# Substitutions in a nanobody against a DUF2171 domain-containing protein

The target is a DUF2171 domain-containing protein from Hyphomicrobiales.

Target sequence: MASASQIREHMDVISSDKKTVGKVDHMEGTDKIKLTKQSSPDGQHHHFIPMSWVDHVDQHVHLNKSGADVTLHWQHGRQ

Starting nanobody, numbered sequentially along the chain: QWQLVESGGGLVQAGGSLRLSCTASGFIAGLEIIGWYRQTAGNEREWVAFITTKGQTYYADSVEGRFTISRDNAKNTVYLQMNSLKPEDTAVYYCAAKLRRPEDYSREFYWGQGTPVTVSS

Predicted starting complex, target first:
Amino acid sequence: MASASQIREHMDVISSDKKTVGKVDHMEGTDKIKLTKQSSPDGQHHHFIPMSWVDHVDQHVHLNKSGADVTLHWQHGRQ
Amino acid sequence: QWQLVESGGGLVQAGGSLRLSCTASGFIAGLEIIGWYRQTAGNEREWVAFITTKGQTYYADSVEGRFTISRDNAKNTVYLQMNSLKPEDTAVYYCAAKLRRPEDYSREFYWGQGTPVTVSS
């Protein structure tokens, strides 16, 4: 439904229960959205969410996951 | 190495209240969220409530409006105030902490030992 080309940096990311969970930093490949550092709980790290969580895109990225689900399950970087 | 220690569980009548506490016994590097899960026999643990390090709170639909999570940073303690308890709230309640970089990278959550809560009708 939504494609990676619709995702642009600075877009707000909105959960299914209408909470702003972060802002887009950039696409990591075609399958993950990297969120800004300011979107993380400590303000210092990027988190990643899969494109499969995107419901639709307008001026914002709208997810099919609640704010709780996003916060509990978003991915960390790999080292 | 730090540990999570829960307290406050017990037996209470329906409609009653309990306050659970979870204290971390040391520095928690990489903490992002801390909160509560619960488990009944034969079922997977389900999340109940959690709080982020920035203070944002989340509640499961089944407890919203009845339970309140709060954090005392000075005491490294998280509280779960449980009001209007129902028999369906009967479970073992676990404190859980999610870290940005778990020590062995294969663990997403650190768990306490659990504190049983029984709500009688």

All structures and binding effects described here are computed predictions, and none has been measured.

Variant 1. The substitution I33D, in the nanobody's CDR1, is predicted to weaken binding relative to the starting design, our first baseline. It replaces a branched hydrophobic side chain with a short acidic one. Neither design can be placed reliably on the target, so there are no contacts to explain the difference.

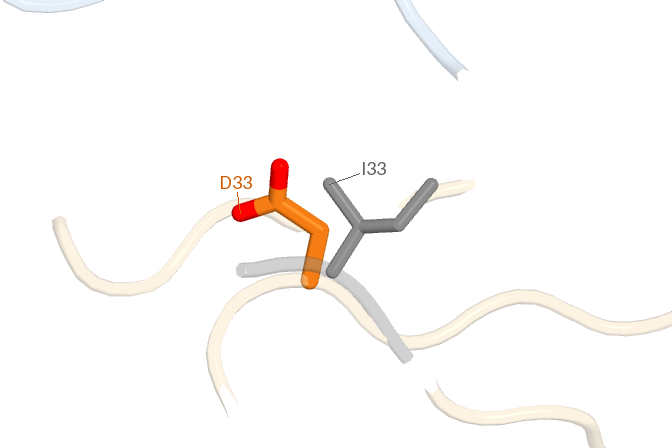
I33D, with the old binder laid onto the new pose and no target residue near enough to draw; close-ups show old side chains in gray, new ones in orange and target residues in blue. The close-ups each come from a single predicted structure, whose polar contacts are dashed; the text goes by what most predictions agree on, which may be fewer bonds.

Variant 2. E32L, also in CDR1, gives a poorer predicted binder. Leucine removes a negative charge and the side chain's ability to accept hydrogen bonds. The binding geometry is still uncertain, so no particular lost interaction can be blamed, and E32 stays.

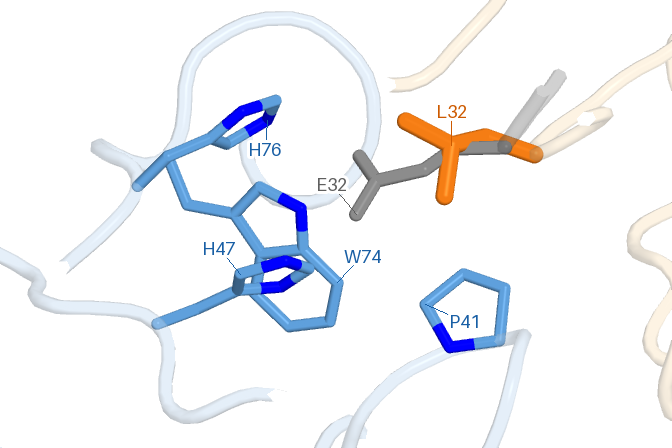
E32L beside target P41, H47, W74 and H76.

Variant 3. K54R/K98I leaves predicted binding essentially unchanged. The CDR2 substitution keeps a positive charge, while the CDR3 substitution trades one for a hydrophobic group. No dependable arrangement of the complex emerges, and the two could be individually neutral or could offset each other. Neither is kept.

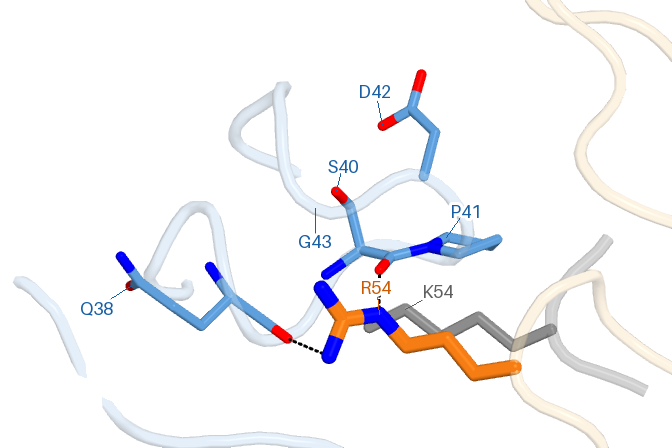
K54R with target Q38, S40, P41, D42 and G43.

Variant 4. R100Y, in CDR3, is expected to enhance affinity. The nanobody now has a credible position on the target, with Y100 resting against target loop residues H45 and H76. A neutral aromatic ring plausibly suits these histidines better than a flexible, positively charged arginine does. This variant becomes the baseline.

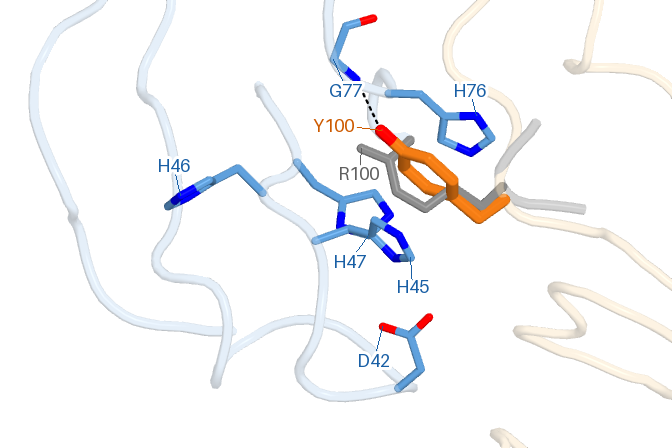
R100Y among target D42, H45, H47 and H76.

Variant 5. With T53A/Q56R in CDR2, the nanobody is predicted to bind more tightly. T53 hydrogen-bonds to the backbone of target P41, whereas the smaller A53 lies against target D42. Q56 has no consistent partner, but the longer R56 reaches the backbone of target T20 with a hydrogen bond. Nearby, binder T52 gains contact with target P41, and binder K54 loses its bond to the target's S40 backbone. Arginine's reach may help, though the two effects cannot be separated. Both substitutions are carried forward.

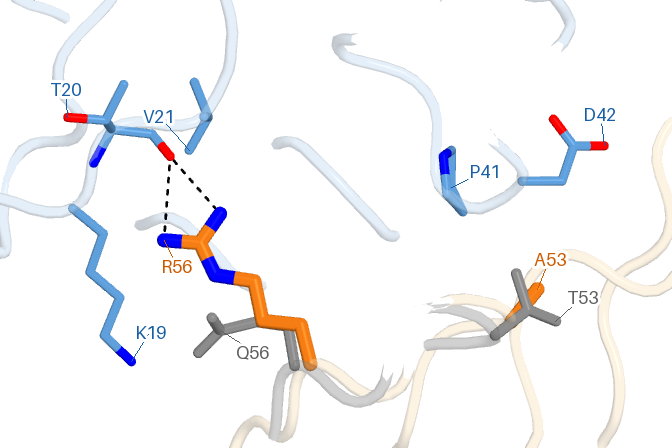
T53A/Q56R with target K19, T20, V21, P41 and D42.

Variant 6. For Y58R/K98H/F109Y, spanning CDR2 and CDR3, the predicted effect is strongly negative. In the baseline, Y58 lies against target K19, G67 and A68 and hydrogen-bonds to target T71. Binder K98 bonds to the backbone of target L72, a residue that binder F109 just grazes. The variant can no longer be placed with confidence, perhaps because all three substitutions disturb contacts with the same helical patch. The baseline stands.

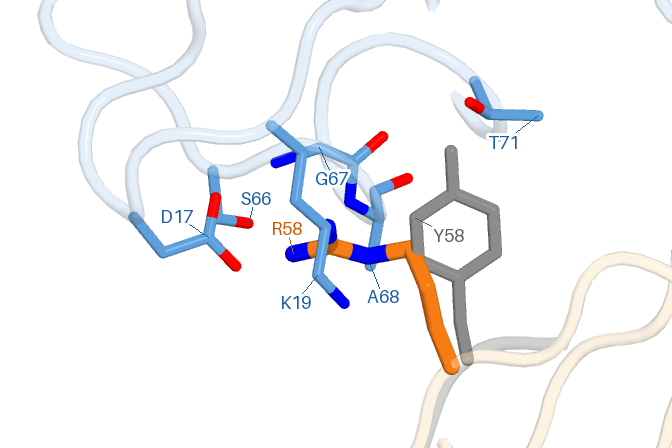
Y58R, laid onto the earlier design's pose, near target K19, G67, A68 and T71.

Variant 7. R101Y/E103Y/D104T is expected to reduce affinity. These charged CDR3 residues make only glancing contacts in the baseline, R101 and D104 with target H76 and E103 with target R78. Afterwards, Y101 brushes target Q79 and the other two have no lasting partner. Such marginal contacts explain little, and the variant is dropped.

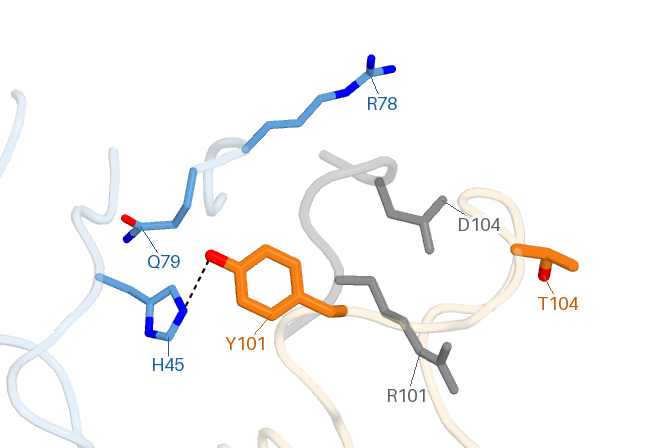
R101Y/D104T with target H45, R78 and Q79.

Variant 8. K98Y, alone in CDR3, gives a much poorer predicted binder. Lysine's hydrogen bond to the backbone of target L72 is gone, and the whole complex becomes uncertain. A slender chain ending in an amine probably reaches that backbone in a way a rigid ring cannot. K98 is retained.

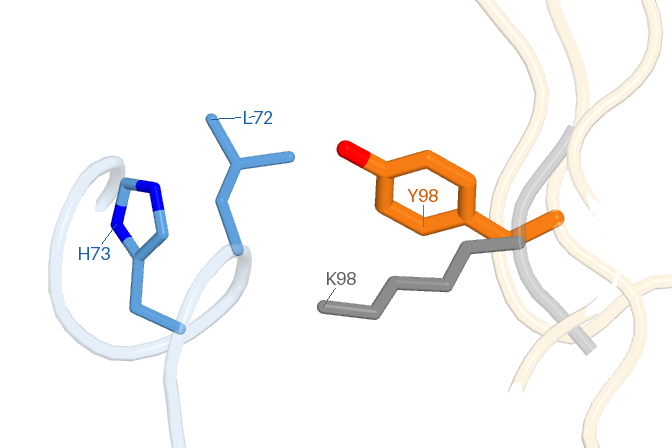
K98Y beside target L72 and H73.

Variant 9. Y58F/E103Y/S106D is predicted to strengthen binding. In CDR2, F58 gives up tyrosine's hydrogen bond to target T71 and packs against that residue instead, while still covering target K19, G67 and A68. The ring thus seems to matter more than the hydroxyl. In CDR3, position 103 loses its faint contact with target R78, and position 106 has no regular partner before or after. F58 is the visible change at the interface, but its effect is not isolated. All three enter the baseline.

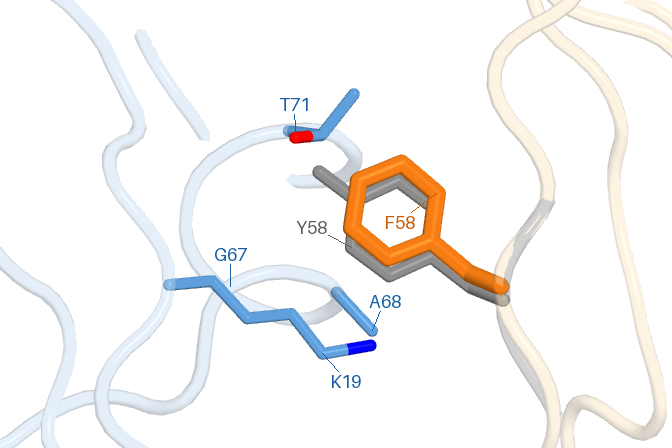
Y58F with target K19, G67, A68 and T71.

Variant 10. The predicted effect of E32L/R107T is roughly neutral. Binder E32 touches target P41 and hydrogen-bonds to target H47, but sits near the like charge of target D42. L32 packs against both P41 and D42, shedding the hydrogen bond along with the repulsion. In CDR3, T107 gains a contact with target H76 that R107 lacks. Gains and losses may cancel, and the baseline is unchanged.

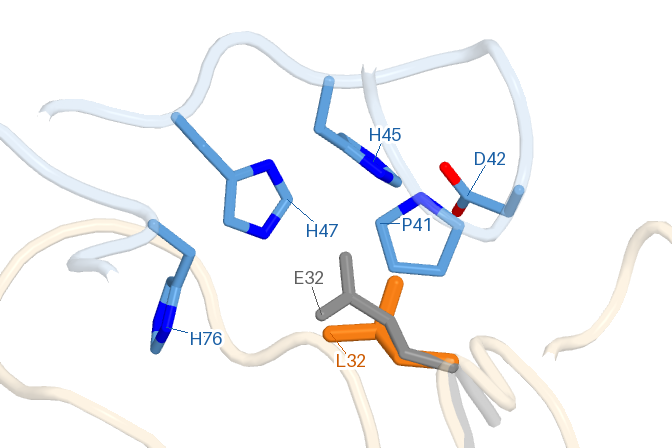
E32L among target P41, D42, H45, H47 and H76.

Variant 11. F50V/A53Y, in CDR2, is predicted to bind far more weakly. In the baseline, F50 covers target helix residues A68, T71 and L72, and A53 fits against target D42. The variant has no trustworthy binding geometry. Valine may be too small to span the helix, or tyrosine too bulky beside the loop. Both are discarded.

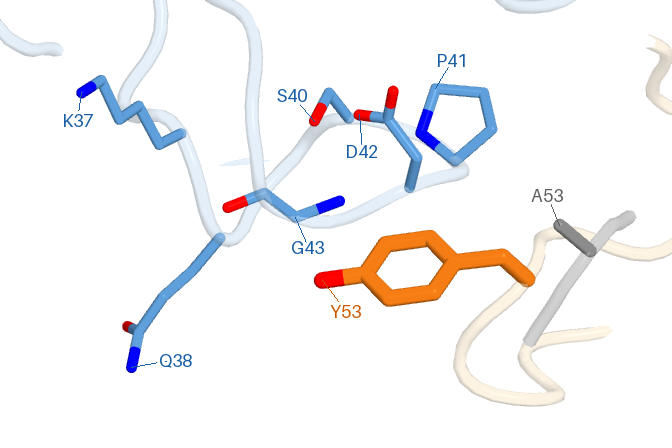
A53Y near target Q38, S40, P41, D42 and G43.

Variant 12. F58Y/F109R has a negative predicted effect. Y58 keeps the ring's packing and restores the hydrogen bond to target T71. In CDR3, R109 replaces phenylalanine's packing against target L72 with a bond to its backbone, and binder E108 gains a bond to target H76. Extra hydrogen bonds need not help, since polar groups must give up water to form them. The baseline keeps both phenylalanines.

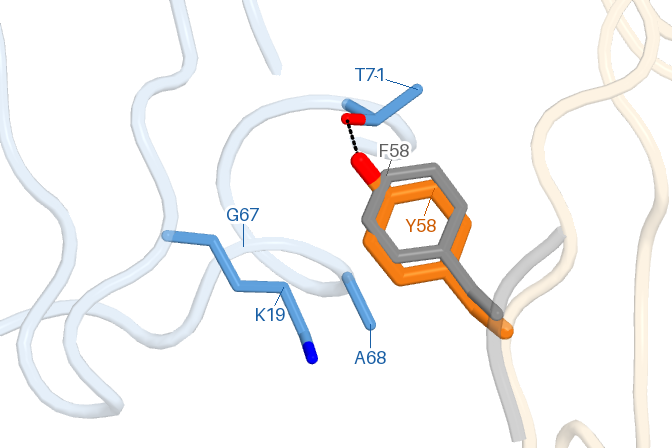
F58Y beside target K19, G67, A68 and T71.

Variant 13. I33L/F58H/D104H, with a substitution in each CDR, is predicted to weaken binding. I33 touches target P41 and L72, but L33 reaches only L72. H58 retains target G67 and A68 while losing K19 and T71, and H104 loses aspartate's slight contacts with target H76, G77 and Q79. Thinner packing is a reasonable explanation, though no single substitution can be blamed. None is adopted.

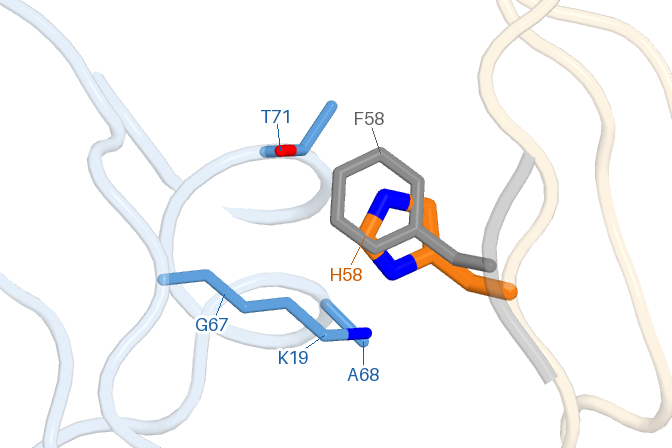
F58H with target K19, G67, A68 and T71.

Variant 14. K54R/P102S yields a better predicted binder. In CDR2, K54 hydrogen-bonds to the backbone of target Q38, while R54, whose guanidinium group offers several donors, bonds to the backbone at both Q38 and S40. It keeps the main-chain bond to target P41 and the packing against D42 and G43, though not against P41. Position 102, in CDR3, has no persistent contact as either residue. Elsewhere, binder E32 moves away from target D42's charge and trades its bond with target H47 for one with W74. Binder Y100 now bonds to H47 and touches D42, while binder I33 releases target L72. This rearrangement may contribute to the gain, and both substitutions join the baseline.

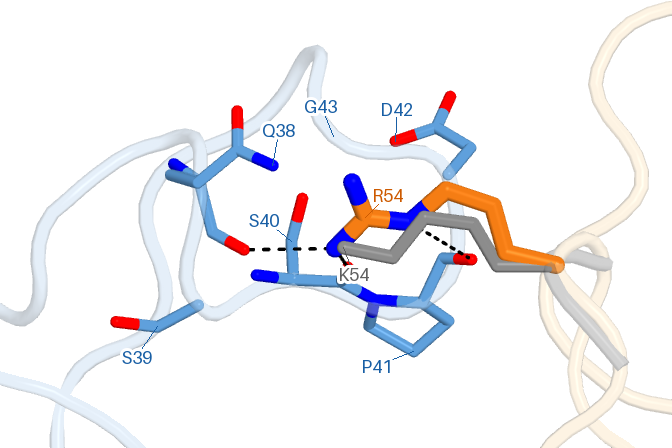
K54R alongside target residues Q38 through G43.

Variant 15. E32L/R101S is expected to reduce affinity. Binder E32 now packs against target P41 and H76 and hydrogen-bonds to W74 and H76, whereas L32 only packs against P41 and D42. S101 grazes target H76, where R101 has no stable contact, and binder I33 gains target P41. However, binder R54 loses its bond to target S40, and binder Y100 loses its packing against target D42 and its bond to H47. The glutamate may support this wider network, and the baseline stays.

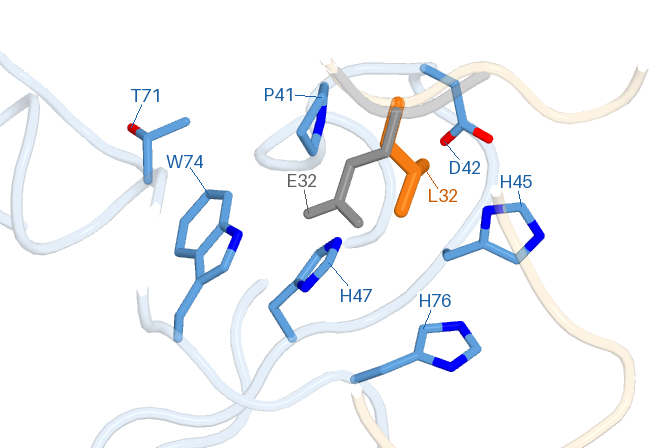
E32L with target P41, D42, H47, W74 and H76.

Variant 16. G30S/D104G, in CDR1 and CDR3, is predicted to weaken binding greatly. Neither position engages the target consistently before or after, and binder A53 even gains contact with target P41, so the contacts do not explain the result. Removing one glycine and adding another could alter loop flexibility, but that is conjecture. The pair is rejected.

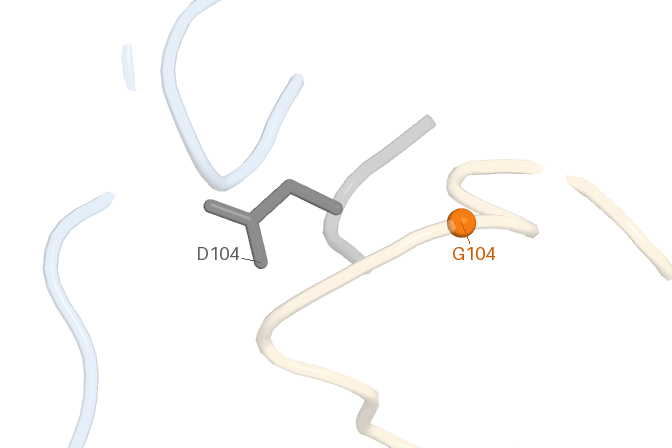
D104G, with the old binder laid onto the new pose and no target residue near enough to draw.

Variant 17. F50R/F58N/D104G is a far poorer predicted binder. Both CDR2 phenylalanines lie on the target helix, together covering G67, A68, T71 and L72, while D104 has no regular partner. The variant finds no reliable position on the target. Charged and polar replacements probably suit this largely nonpolar surface badly, although D104G may also contribute. The baseline is retained.

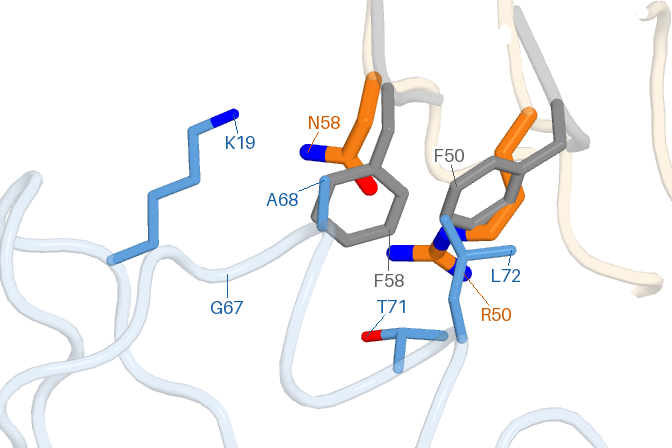
F50R/F58N, laid onto the earlier design's pose, with target K19, G67, A68, T71 and L72.

Variant 18. F109R on its own is expected to reduce affinity sharply. F109 only brushes target L72, whereas R109 hydrogen-bonds to its backbone. Binder E32 also gains a bond to target H47, and binder A53 a contact with target P41. These gains do not account for the outcome. Phenylalanine might support the shape of CDR3, or arginine might crowd binder K98, which bonds to the same target residue. F109 stays.

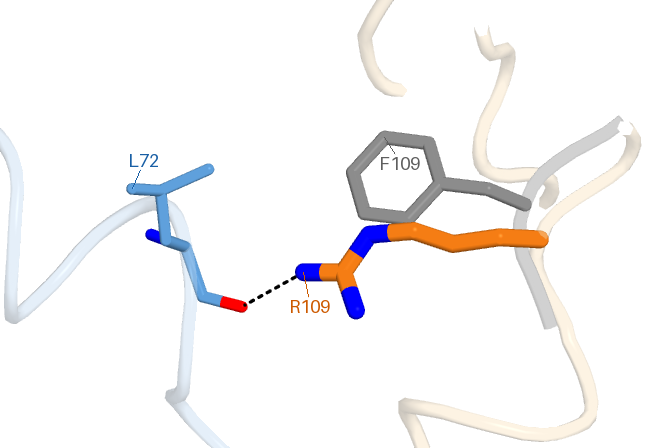
F109R beside target L72.

Variant 19. R54K/R101S/D104G is predicted to bind more weakly. K54 preserves arginine's hydrogen bonds to the target backbone at Q38, S40 and P41, while its packing shifts from D42 and G43 to P41 and D42. Position 101 remains without a steady partner, and G104 gains a faint contact with target H76. These small differences leave the cause unclear, and the variant is not kept.

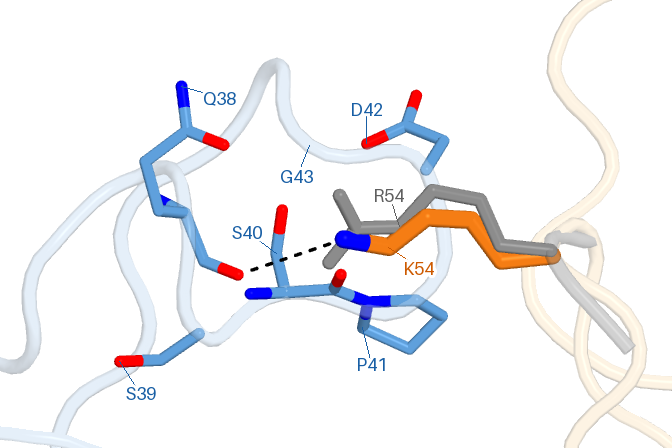
R54K alongside target residues Q38 through G43.

The best design is variant 14, which carries T53A/K54R/Q56R/Y58F/R100Y/P102S/E103Y/S106D. It is predicted to bind far more tightly than the starting nanobody, with moderate confidence in the modelled interface.

Final sequence: QWQLVESGGGLVQAGGSLRLSCTASGFIAGLEIIGWYRQTAGNEREWVAFITARGRTFYADSVEGRFTISRDNAKNTVYLQMNSLKPEDTAVYYCAAKLYRSYDYDREFYWGQGTPVTVSS

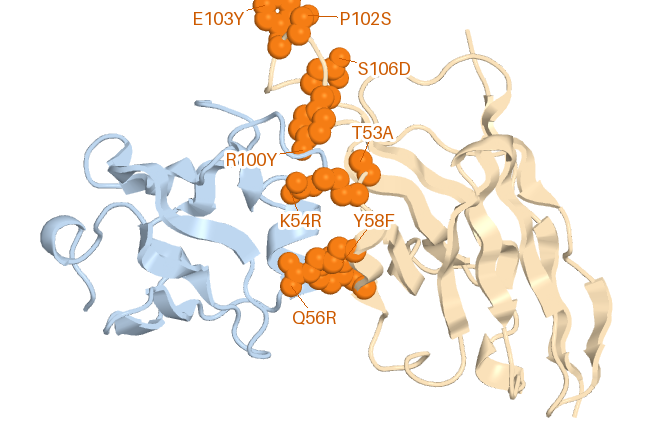
The final complex, with the target in pale blue, the binder in pale orange and side chains that differ from the start as orange spheres.

The predictions favor a binder that covers the target's helical patch, G67, A68, T71 and L72, with aromatic side chains. Binder F50, F58 and framework W47 do this, while K98 bonds to the target's L72 backbone. Against the target stretch from Q38 to G43, the favored design pairs compact T52 and A53 with a long hydrogen-bond donor, R54. Binder R56 similarly reaches the target backbone at T20.

Near target H45, H47 and H76, the predictions favor tyrosine at binder position 100, the only gain traced to a single substitution. They also support an acceptor at binder position 32, where glutamate bonds to target W74 and H76. Binder R107 adds packing against target Q75 and H76.

The predictions argue directly against tyrosine at binder position 98 and arginine at 109. Evidence from combined substitutions also discourages small or strongly polar residues at 50 and 58, a bulky residue at 53, and replacement of D104, despite its lack of a firm contact. Overall, they favor preserving aromatic packing over trading it for extra hydrogen bonds.